# Fitting an antibody to a glycosyltransferase surface

The surface this antibody Fv covers on a gammaproteobacterial glycosyltransferase is built mainly from two helices and their neighbouring strands and loops, with acidic side chains beside hydrophobic ones.

Target: MKVALISQNASPGLMIFRKDFIEYLVLAGHDVFLFAIDYSELTRSLVEDMGAIAVDYSLSKTGITPFKDIKDTWLLSRKLKELKVDVTFSFFIKPSIYGTIAAKIASVPRRIAMLEGLGYIHS

Starting binder: VH: EVQLEESGPELVRPGTSVKISCKASGYNSTSLHIGWVKQRPGHGFEWIGDINLKKGTTTNNEKFRGKAILTADTSSSTAYMQLSSLTSEDSAVYFCARFIGSSRLIAYWGQGTSVTVSS VL: DIVLTQAAFSNPVTLGASASISCRSSKSLVNSDGKTSLYWYLQKPGQSPQLLIYQASIRISGAPDRFSGSGSGTDFTLRISRVEAEDVGVYYCAQSLDLPITFGGGTKLEIK

Predicted structure:
């Protein structure tokens, strides 16, 4: 399967926190695309070392920016469709909301939001 | 979805060299971490080393220094291992494998390349 | 180097019975992050090895749920509930805590 993990920051700490999940998916034979907004050479290399694929996307970190959020959601939707993603996992509140909308627009069959401390919501 | 295809069996003479290949296919195959493992009857598995296809950086088992040289061609997603100064102790099946670079966990193994050193 | 010790043969088992395969490490395999760098592979006759278990206890999604891994530190066990004919082969433990990566000698599963 092609699995997209949609997050906010590409910080090394957040990637290490997700390492177990990413490794599990890679060892299951999936193509794992890790979407984040601020990749560096270091954080991109860390993703590749885990066996996943770093994918850039755009999302305002805080607040609601209506026109930019709409544009970012459309661009994210196009990328999900281009990669032929089968499943999305979204983390944090804003990426979960807009990631789920973008995945629905791209006709991704399975869309899962993982809200920290609350578990996950299957849609 | 990553697939590994090793070169075919080799029958070689002592003192010569042999170069075996491992071609990776699938999405993002040019960024894989490929390693090599030796299997002989009675000696189990021995890790030889691994190479990052994109960066060309290697991690090597000191036991195989001077014996095995790992190289890669990123554009073709192909890893190579050259064995030199062959002896009967080098007769084995050599597996290429996809390593997870961060943990050096072997995720997938190729079909193996038999090398037979015959006097 | 970290040495992994396995018996060369399991006790022969009947189909449907449980089997256990042990692996002992010369050094604790617990990493600084608290995870255990111990793996289990199965090599069926004439085939390449395949990964079954990682981090001592986590089964890959493609492995049958009758396989389970346990243990920590230096003593590890692979348990196979309800052994099937397709489970025949050699089971290897491996570690990646320290370089060089090392393997146990393998334990052959025998069916009566």
């Amino acid at each position: 399967m092609k699995v997209a993990l949609i997050s906010q920051n590409a910080s090394p700490g957040l990637m290490i926190f997700r390492k177990d999940f990413i490794e599990y998916l890679v060892l299951a034979g999936h193509d794992v695309f890790l979407f984040a907004i601020d990749y560096s050479e270091l954080t991109r290399s860390l993703v590749e070392d885990m066996g996943a694929i770093a994918v850039d996307y755009s999302l305002s970190k805080t607040g609601i920016t209506p026109f930019k959020d709409i544009k970012d959601t459309w661009l994210l939707s196009r990328k999900l469709k281009e990669l032929k993603v089968d499943v999305t996992f979204s983390f944090f509140i804003k990426p979960s909301i807009y990631g789920t909308i973008a995945a629905k627009i791209a006709s991704v069959p399975r869309r899962i939001a993982m809200l920290e401390g609350l578990g996950y919501i299957h849609s | 979805e990553v697939q590994l295809e090793e070169s075919g069996p080799e029958l070689v003479r002592p003192g010569t060299s042999v170069k075996i290949s491992c071609k990776a296919s699938g999405y993002n195959s040019t960024s894989l971490h490929i390693g090599w493992v030796k299997q002989r009857p009675g000696h189990g598995f021995e890790w030889i080393g691994d190479i990052n296809l994109k960066k060309g950086t290697t991690t090597n088992n000191e036991k195989f220094r001077g014996k095995a040289i790992l190289t890669a061609d990123t554009s073709s997603s192909t890893a190579y291992m050259q064995l030199s100064s062959l002896t009967s102790e080098d007769s084995a099946v050599y597996f290429c494998a996809r390593f997870i670079g961060s943990s050096r966990l072997i995720a997938y193994w190729g079909q193996g390349t038999s090398v037979t050193v015959s006097s | 180097d970290i040495v992994l010790t396995q018996a060369a043969f399991s006790n022969p088992v009947t189909l449907g019975a449980s089997a256990s395969i042990s692996c002992r490490s010369s050094k604790s395999l617990v990493n600084s992050d608290g995870k255990t760098s111990l793996y289990w592979y199965l090599q069926k006759p004439g085939q390449s090895p395949q990964l079954l278990i990682y981090q001592a206890s986590i089964r890959i999604s493609g492995a049958p749920d009758r396989f389970s891994g346990s243990g920590s530190g230096t003593d590890f066990t692979l348990r196979i509930s309800r052994v099937e004919a397709e489970d025949v082969g050699v089971y290897y433990c491996a570690q990646s805590l320290d370089l060089p990566i090392t393997f146990g000698g393998g334990t052959k599963l025998e069916i009566k």

HC and LC mark the binder's heavy and light chains, each numbered sequentially. Every structure here, and every verdict on binding, is computed rather than measured.

## HC Ile100→Lys + HC Leu105→Tyr + LC Tyr54→Ile

Q: True or false: this candidate and the starting design are predicted to bind about equally?

A: False; it is predicted to bind far worse. Originally, HC Ile100 and Leu105 in CDR-H3 rest on target Met50 and Leu27 respectively, while framework LC Tyr54 covers target Glu23, Tyr24 and Leu27. The candidate cannot be placed reliably, so disruption of this hydrophobic packing is only an inference.

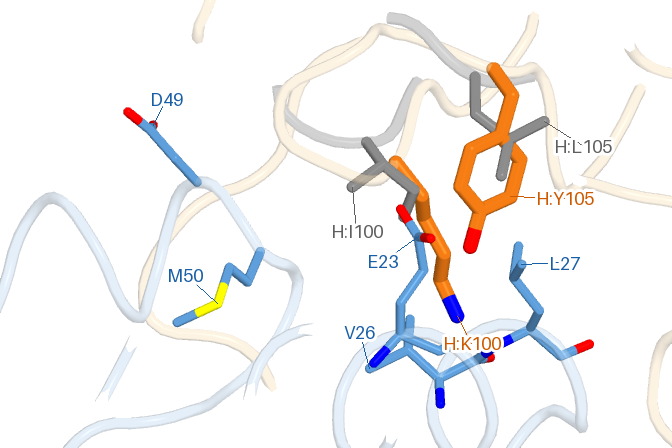
HC Ile100→Lys + HC Leu105→Tyr overlaid on the earlier pose near target Leu27 and Met50, with old side chains gray, new ones orange and target residues blue. Here and below, any dashes link polar atoms that lie close in one sampled model; a bond that most other predictions lack is treated as absent in the text.

## HC Asn28→Thr + HC Ile100→Val

Q: Could you tell me whether these changes tend to improve or spoil binding?

A: They tend to spoil predicted binding. HC Asn28 in CDR-H1 originally touches target Ile53. Valine may reach target Met50 less well than isoleucine, but the new pose is uncertain and neither change is isolated.

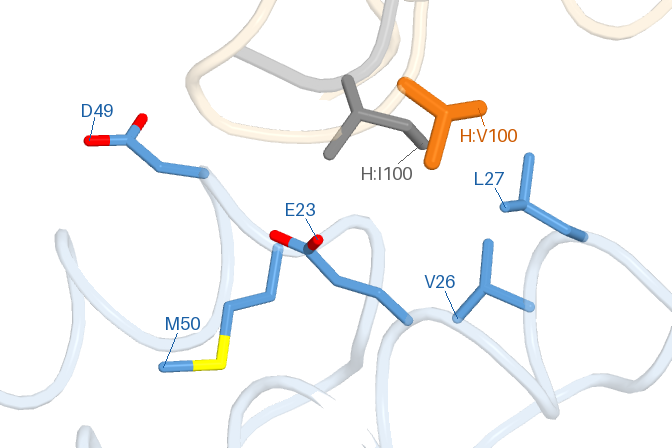
HC Ile100→Val near target Val26, Leu27 and Met50.

## HC Asn28→Asp + LC Ile60→Ala

Q: Would this candidate bind more weakly than the running best, or more strongly?

A: More weakly, by prediction. HC Asp28 still touches target Ile53, while LC Ala60 in CDR-L2 gives up a marginal contact with target Leu27. LC Ser61 gains target Ala28, but LC Gln55 loses its hydrogen bond to target Glu23. Extra negative charge may suit this acidic surface poorly.

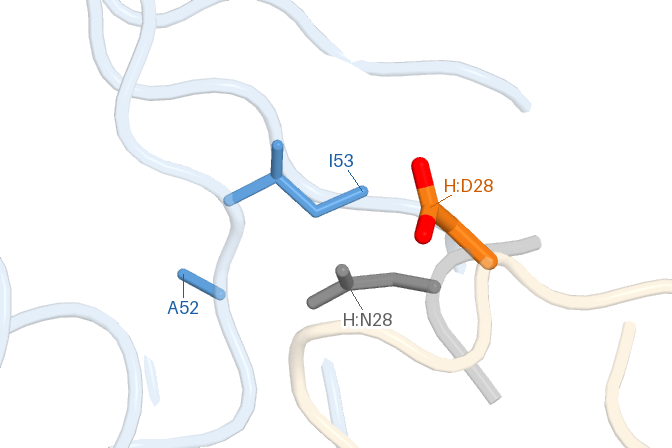
HC Asn28→Asp beside target Ala52 and Ile53.

## HC Arg98→Ile + HC Ser102→Ala

Q: Is this pair affinity-enhancing, affinity-reducing or neutral?

A: Affinity-reducing, as computed. In the starting CDR-H3, HC Arg98 hydrogen-bonds to the backbone of target Gly51, and HC Ser102 pairs backbone to backbone with target Asp49. No dependable pose emerges, though an isoleucine side chain cannot supply arginine's bond.

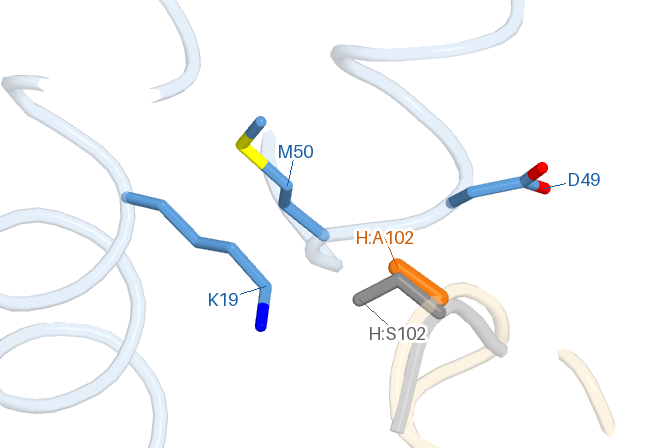
HC Ser102→Ala near target Asp49 and Met50.

## HC Asn28→Arg + HC Arg98→Met + HC Tyr108→Pro

Q: True or false: this candidate should roughly match the running best?

A: False; predicted binding is worse. HC Tyr108 in CDR-H3 originally hydrogen-bonds to the target backbone at Val26 and Gly29. Removing its hydroxyl along with HC Arg98 plausibly costs two anchors. The pose is too uncertain to show whether HC Arg28 still meets target Ile53.

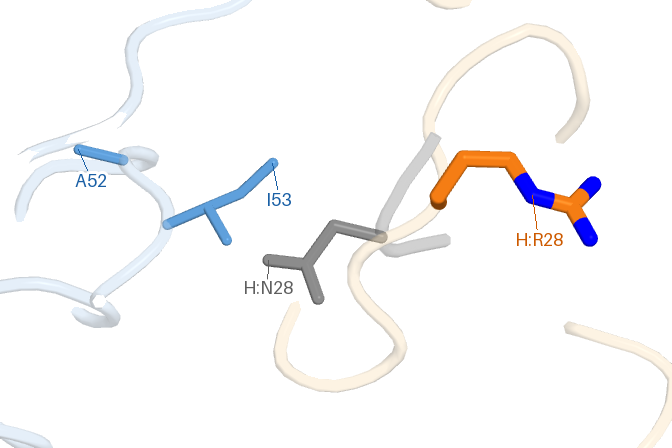
HC Asn28→Arg beside target Ala52 and Ile53.

## HC Leu32→Trp + HC Asn52→Lys

Q: Would you say these changes help or harm binding?

A: They help predicted binding, and both enter the running best. In CDR-H2, HC Asn52 only grazes target Asp49; lysine forms salt bridges with target Glu48 and Asp49 and a hydrogen bond to Ser45. HC position 32 in CDR-H1 makes no lasting contact either way, so charge pairing is the likelier, though unisolated, explanation. Elsewhere, HC Lys55 releases target Ser45, and HC Ser102 replaces LC Gln55 in bonding target Glu23.

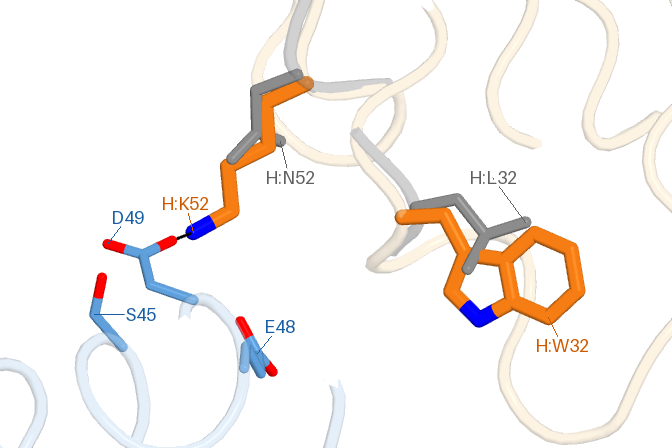
HC Leu32→Trp + HC Asn52→Lys with target Ser45, Glu48 and Asp49.

## HC Ser102→Ala + HC Ala107→Asn + LC Gln55→Tyr

Q: Should we expect weaker or stronger binding?

A: Probably neither; the predictions are roughly equal, and the running best stays. HC Ala102 loses serine's bond to target Glu23 but keeps the backbone pairing. In CDR-L2, LC Tyr55 trades a bond to target Asp20 for bonds to Lys19 and Glu23. HC Asn107 in CDR-H3 settles against target Leu27, while HC Tyr108 loses its bonds to the target backbone. Gains and losses may cancel.

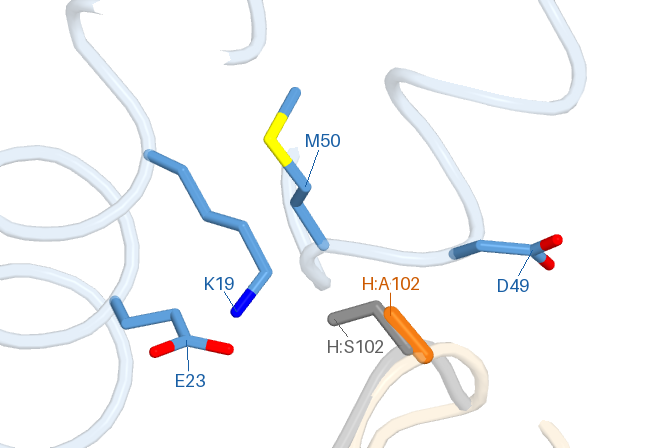
HC Ser102→Ala near target Glu23, Asp49 and Met50.

## HC Thr30→Asn + HC Ser31→Thr + HC Phe99→Val

Q: How would you classify this trio: enhancing, reducing or neutral?

A: Enhancing for computed affinity, so all three carry forward. HC Thr31 in CDR-H1 lies against target Glu48, as serine does, and HC positions 30 and 99 have no stable target contact before or after. HC Tyr108 gains a bond to the backbone of target Leu27, while HC Lys52 loses its bridge to target Glu48. These contacts do not clearly explain the gain.

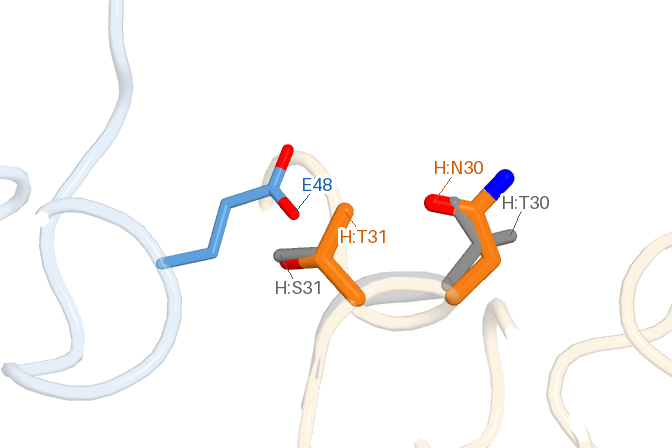
HC Thr30→Asn + HC Ser31→Thr near target Glu48.

## HC Ser103→Gly + LC Tyr54→Trp

Q: True or false: predicted binding stays about the same?

A: True, and neither change is kept. LC Trp54 extends tyrosine's coverage of target Glu23 and Leu27 to Asp20 and Tyr24, while HC Gly103 in CDR-H3 forfeits a hydrogen bond to target Glu23. The broader ring may offset that loss.

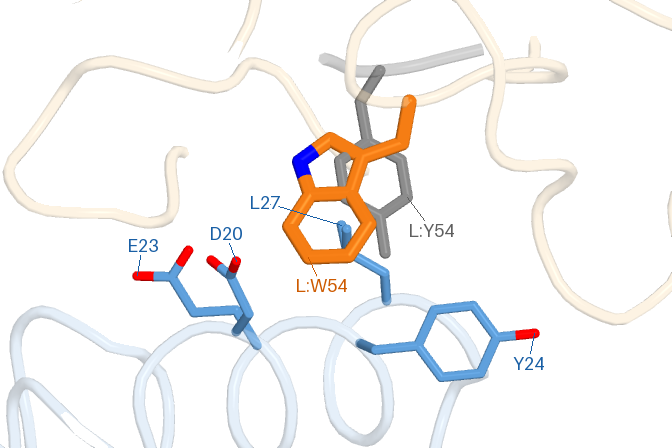
LC Tyr54→Trp with target Asp20, Glu23, Tyr24 and Leu27.

## HC Gly101→Met + HC Ser103→Leu

Q: Can you tell me whether this pair improves or spoils binding?

A: It improves modelled binding and joins the running best. In CDR-H3, HC Met101 keeps glycine's backbone bond to target Asp49 and adds packing there. HC Leu103 leans on target Glu23 instead of hydrogen-bonding to it. HC Ile100 also gains target Val26, and HC Lys52 switches from target Asp49 to Glu48. Acidic side chains have carbon stems, and covering them may contribute.

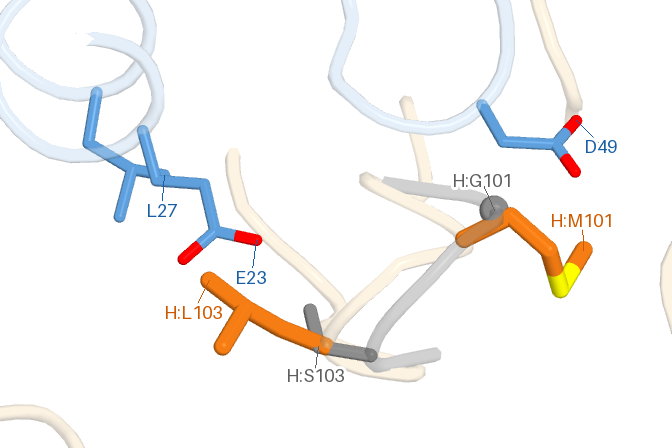
HC Gly101→Met + HC Ser103→Leu with target Glu23, Leu27 and Asp49.

## HC Tyr27→Trp + HC Leu103→Gln

Q: Weaker than the running best, or stronger?

A: Weaker, the prediction says. HC Trp27 in CDR-H1 keeps tyrosine's contacts with target Phe33, Ile53 and Leu83, adding Lys2 and Asp31. HC Gln103 exchanges packing on target Glu23 for a hydrogen bond, and LC Lys35 approaches the like-charged target Lys19. Lost packing or repulsion may outweigh the added contacts.

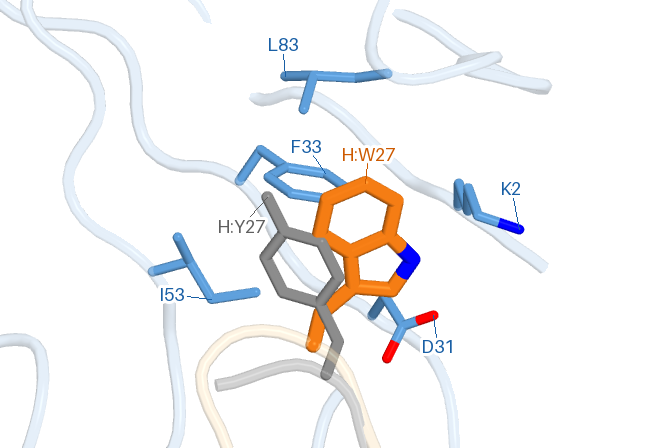
HC Tyr27→Trp among target Lys2, Asp31, Phe33, Ile53 and Leu83.

## LC Ala56→Val + LC Leu97→Ser

Q: Does this candidate count as affinity-enhancing, affinity-reducing or neutral?

A: Neutral, as modelled, and it is not kept. These positions, in CDR-L2 and CDR-L3 respectively, make no persistent target contact in either form, which fits the result.

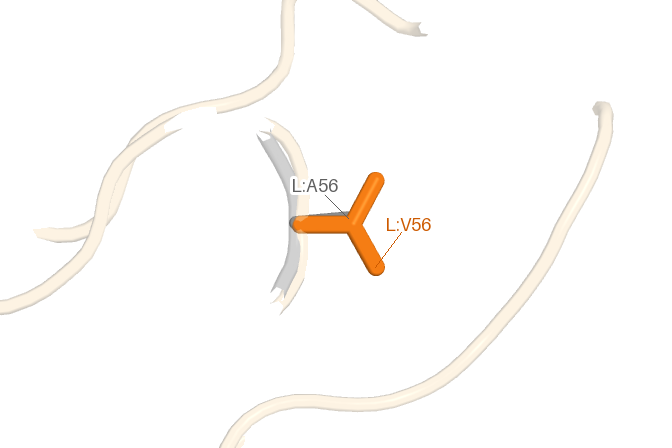
LC Ala56→Val, with no target residue close enough to draw.

## HC Ile100→His + LC Tyr54→Val

Q: True or false: this candidate is expected to bind about as well as the running best?

A: False; predicted binding is far worse. HC His100 retains target Val26 but loses Met50. LC Val54 still touches target Leu27, while LC Ser61 loses target Tyr24. A more polar residue on the hydrophobic patch, the missing LC aromatic ring, or both could be responsible.

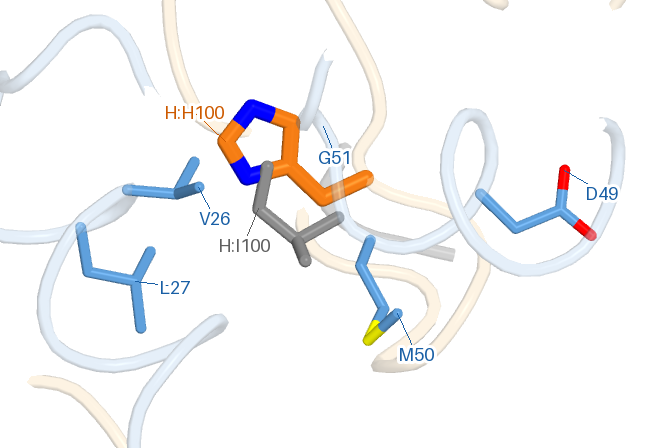
HC Ile100→His near target Val26, Leu27 and Met50.

## HC Tyr27→Arg + HC Met101→Asp + HC Leu105→Phe

Q: Would you expect these changes to improve or spoil binding?

A: They spoil computed binding severely. HC Arg27 loses target Leu83 and sits near the positive target Lys2. HC Asp101 keeps its backbone bond but puts negative charge beside target Asp49. HC Phe105 meets target Leu27 as leucine does, while HC Ile100 loses target Val26. Like-charge repulsion is a plausible cause.

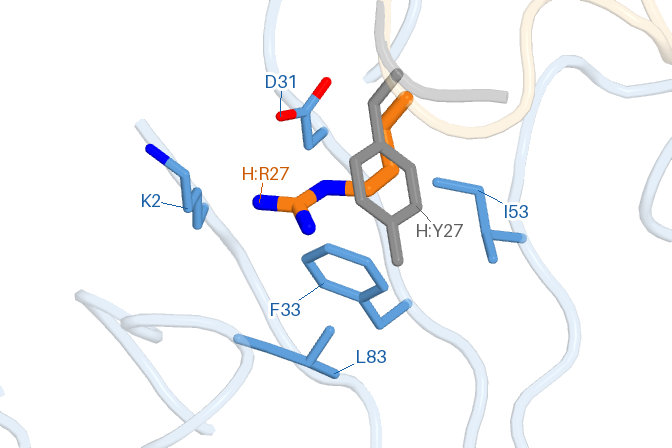
HC Tyr27→Arg near target Lys2, Phe33, Ile53 and Leu83.

## What this target wants

The overall best, predicted to bind far better than the start, carries HC Thr30→Asn + Ser31→Thr + Leu32→Trp + Asn52→Lys + Phe99→Val + Gly101→Met + Ser103→Leu, with LC unchanged.

Final binder: VH: EVQLEESGPELVRPGTSVKISCKASGYNSNTWHIGWVKQRPGHGFEWIGDIKLKKGTTTNNEKFRGKAILTADTSSSTAYMQLSSLTSEDSAVYFCARVIMSLRLIAYWGQGTSVTVSS VL: DIVLTQAAFSNPVTLGASASISCRSSKSLVNSDGKTSLYWYLQKPGQSPQLLIYQASIRISGAPDRFSGSGSGTDFTLRISRVEAEDVGVYYCAQSLDLPITFGGGTKLEIK

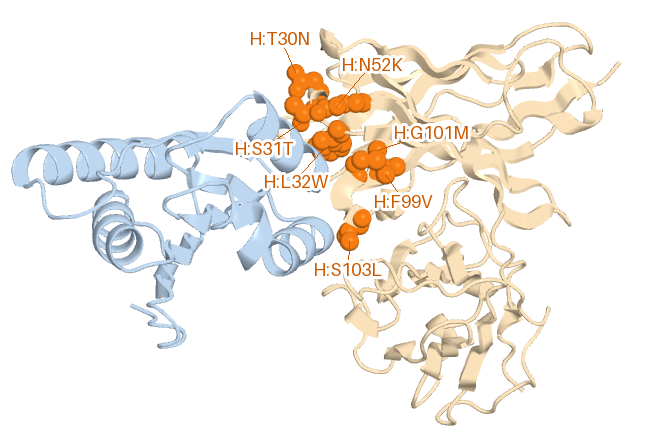
The final complex, with the target pale blue, the binder pale orange and changed side chains as orange spheres.

The final interface is modelled with moderate confidence, and the changes come in groups, so preferences at single positions remain inferences.

The predictions favor lysines at HC 52 and 54 facing target Glu48, and at LC 35 facing target Asp20. They favor hydrophobic HC Ile100 and Leu105, with an aromatic at LC 54, over target Val26, Leu27 and Met50. HC Met101 and Leu103 cover target Asp49 and Glu23, and HC Tyr27 suits target Phe33, Ile53 and Leu83. HC Arg98, Tyr108 and the main chain of HC 101 and 102 supply hydrogen bonds to the target backbone.

The predictions disfavor placing like charges together, removing HC Arg98, or replacing HC Ile100 with a polar residue while stripping the ring from LC 54.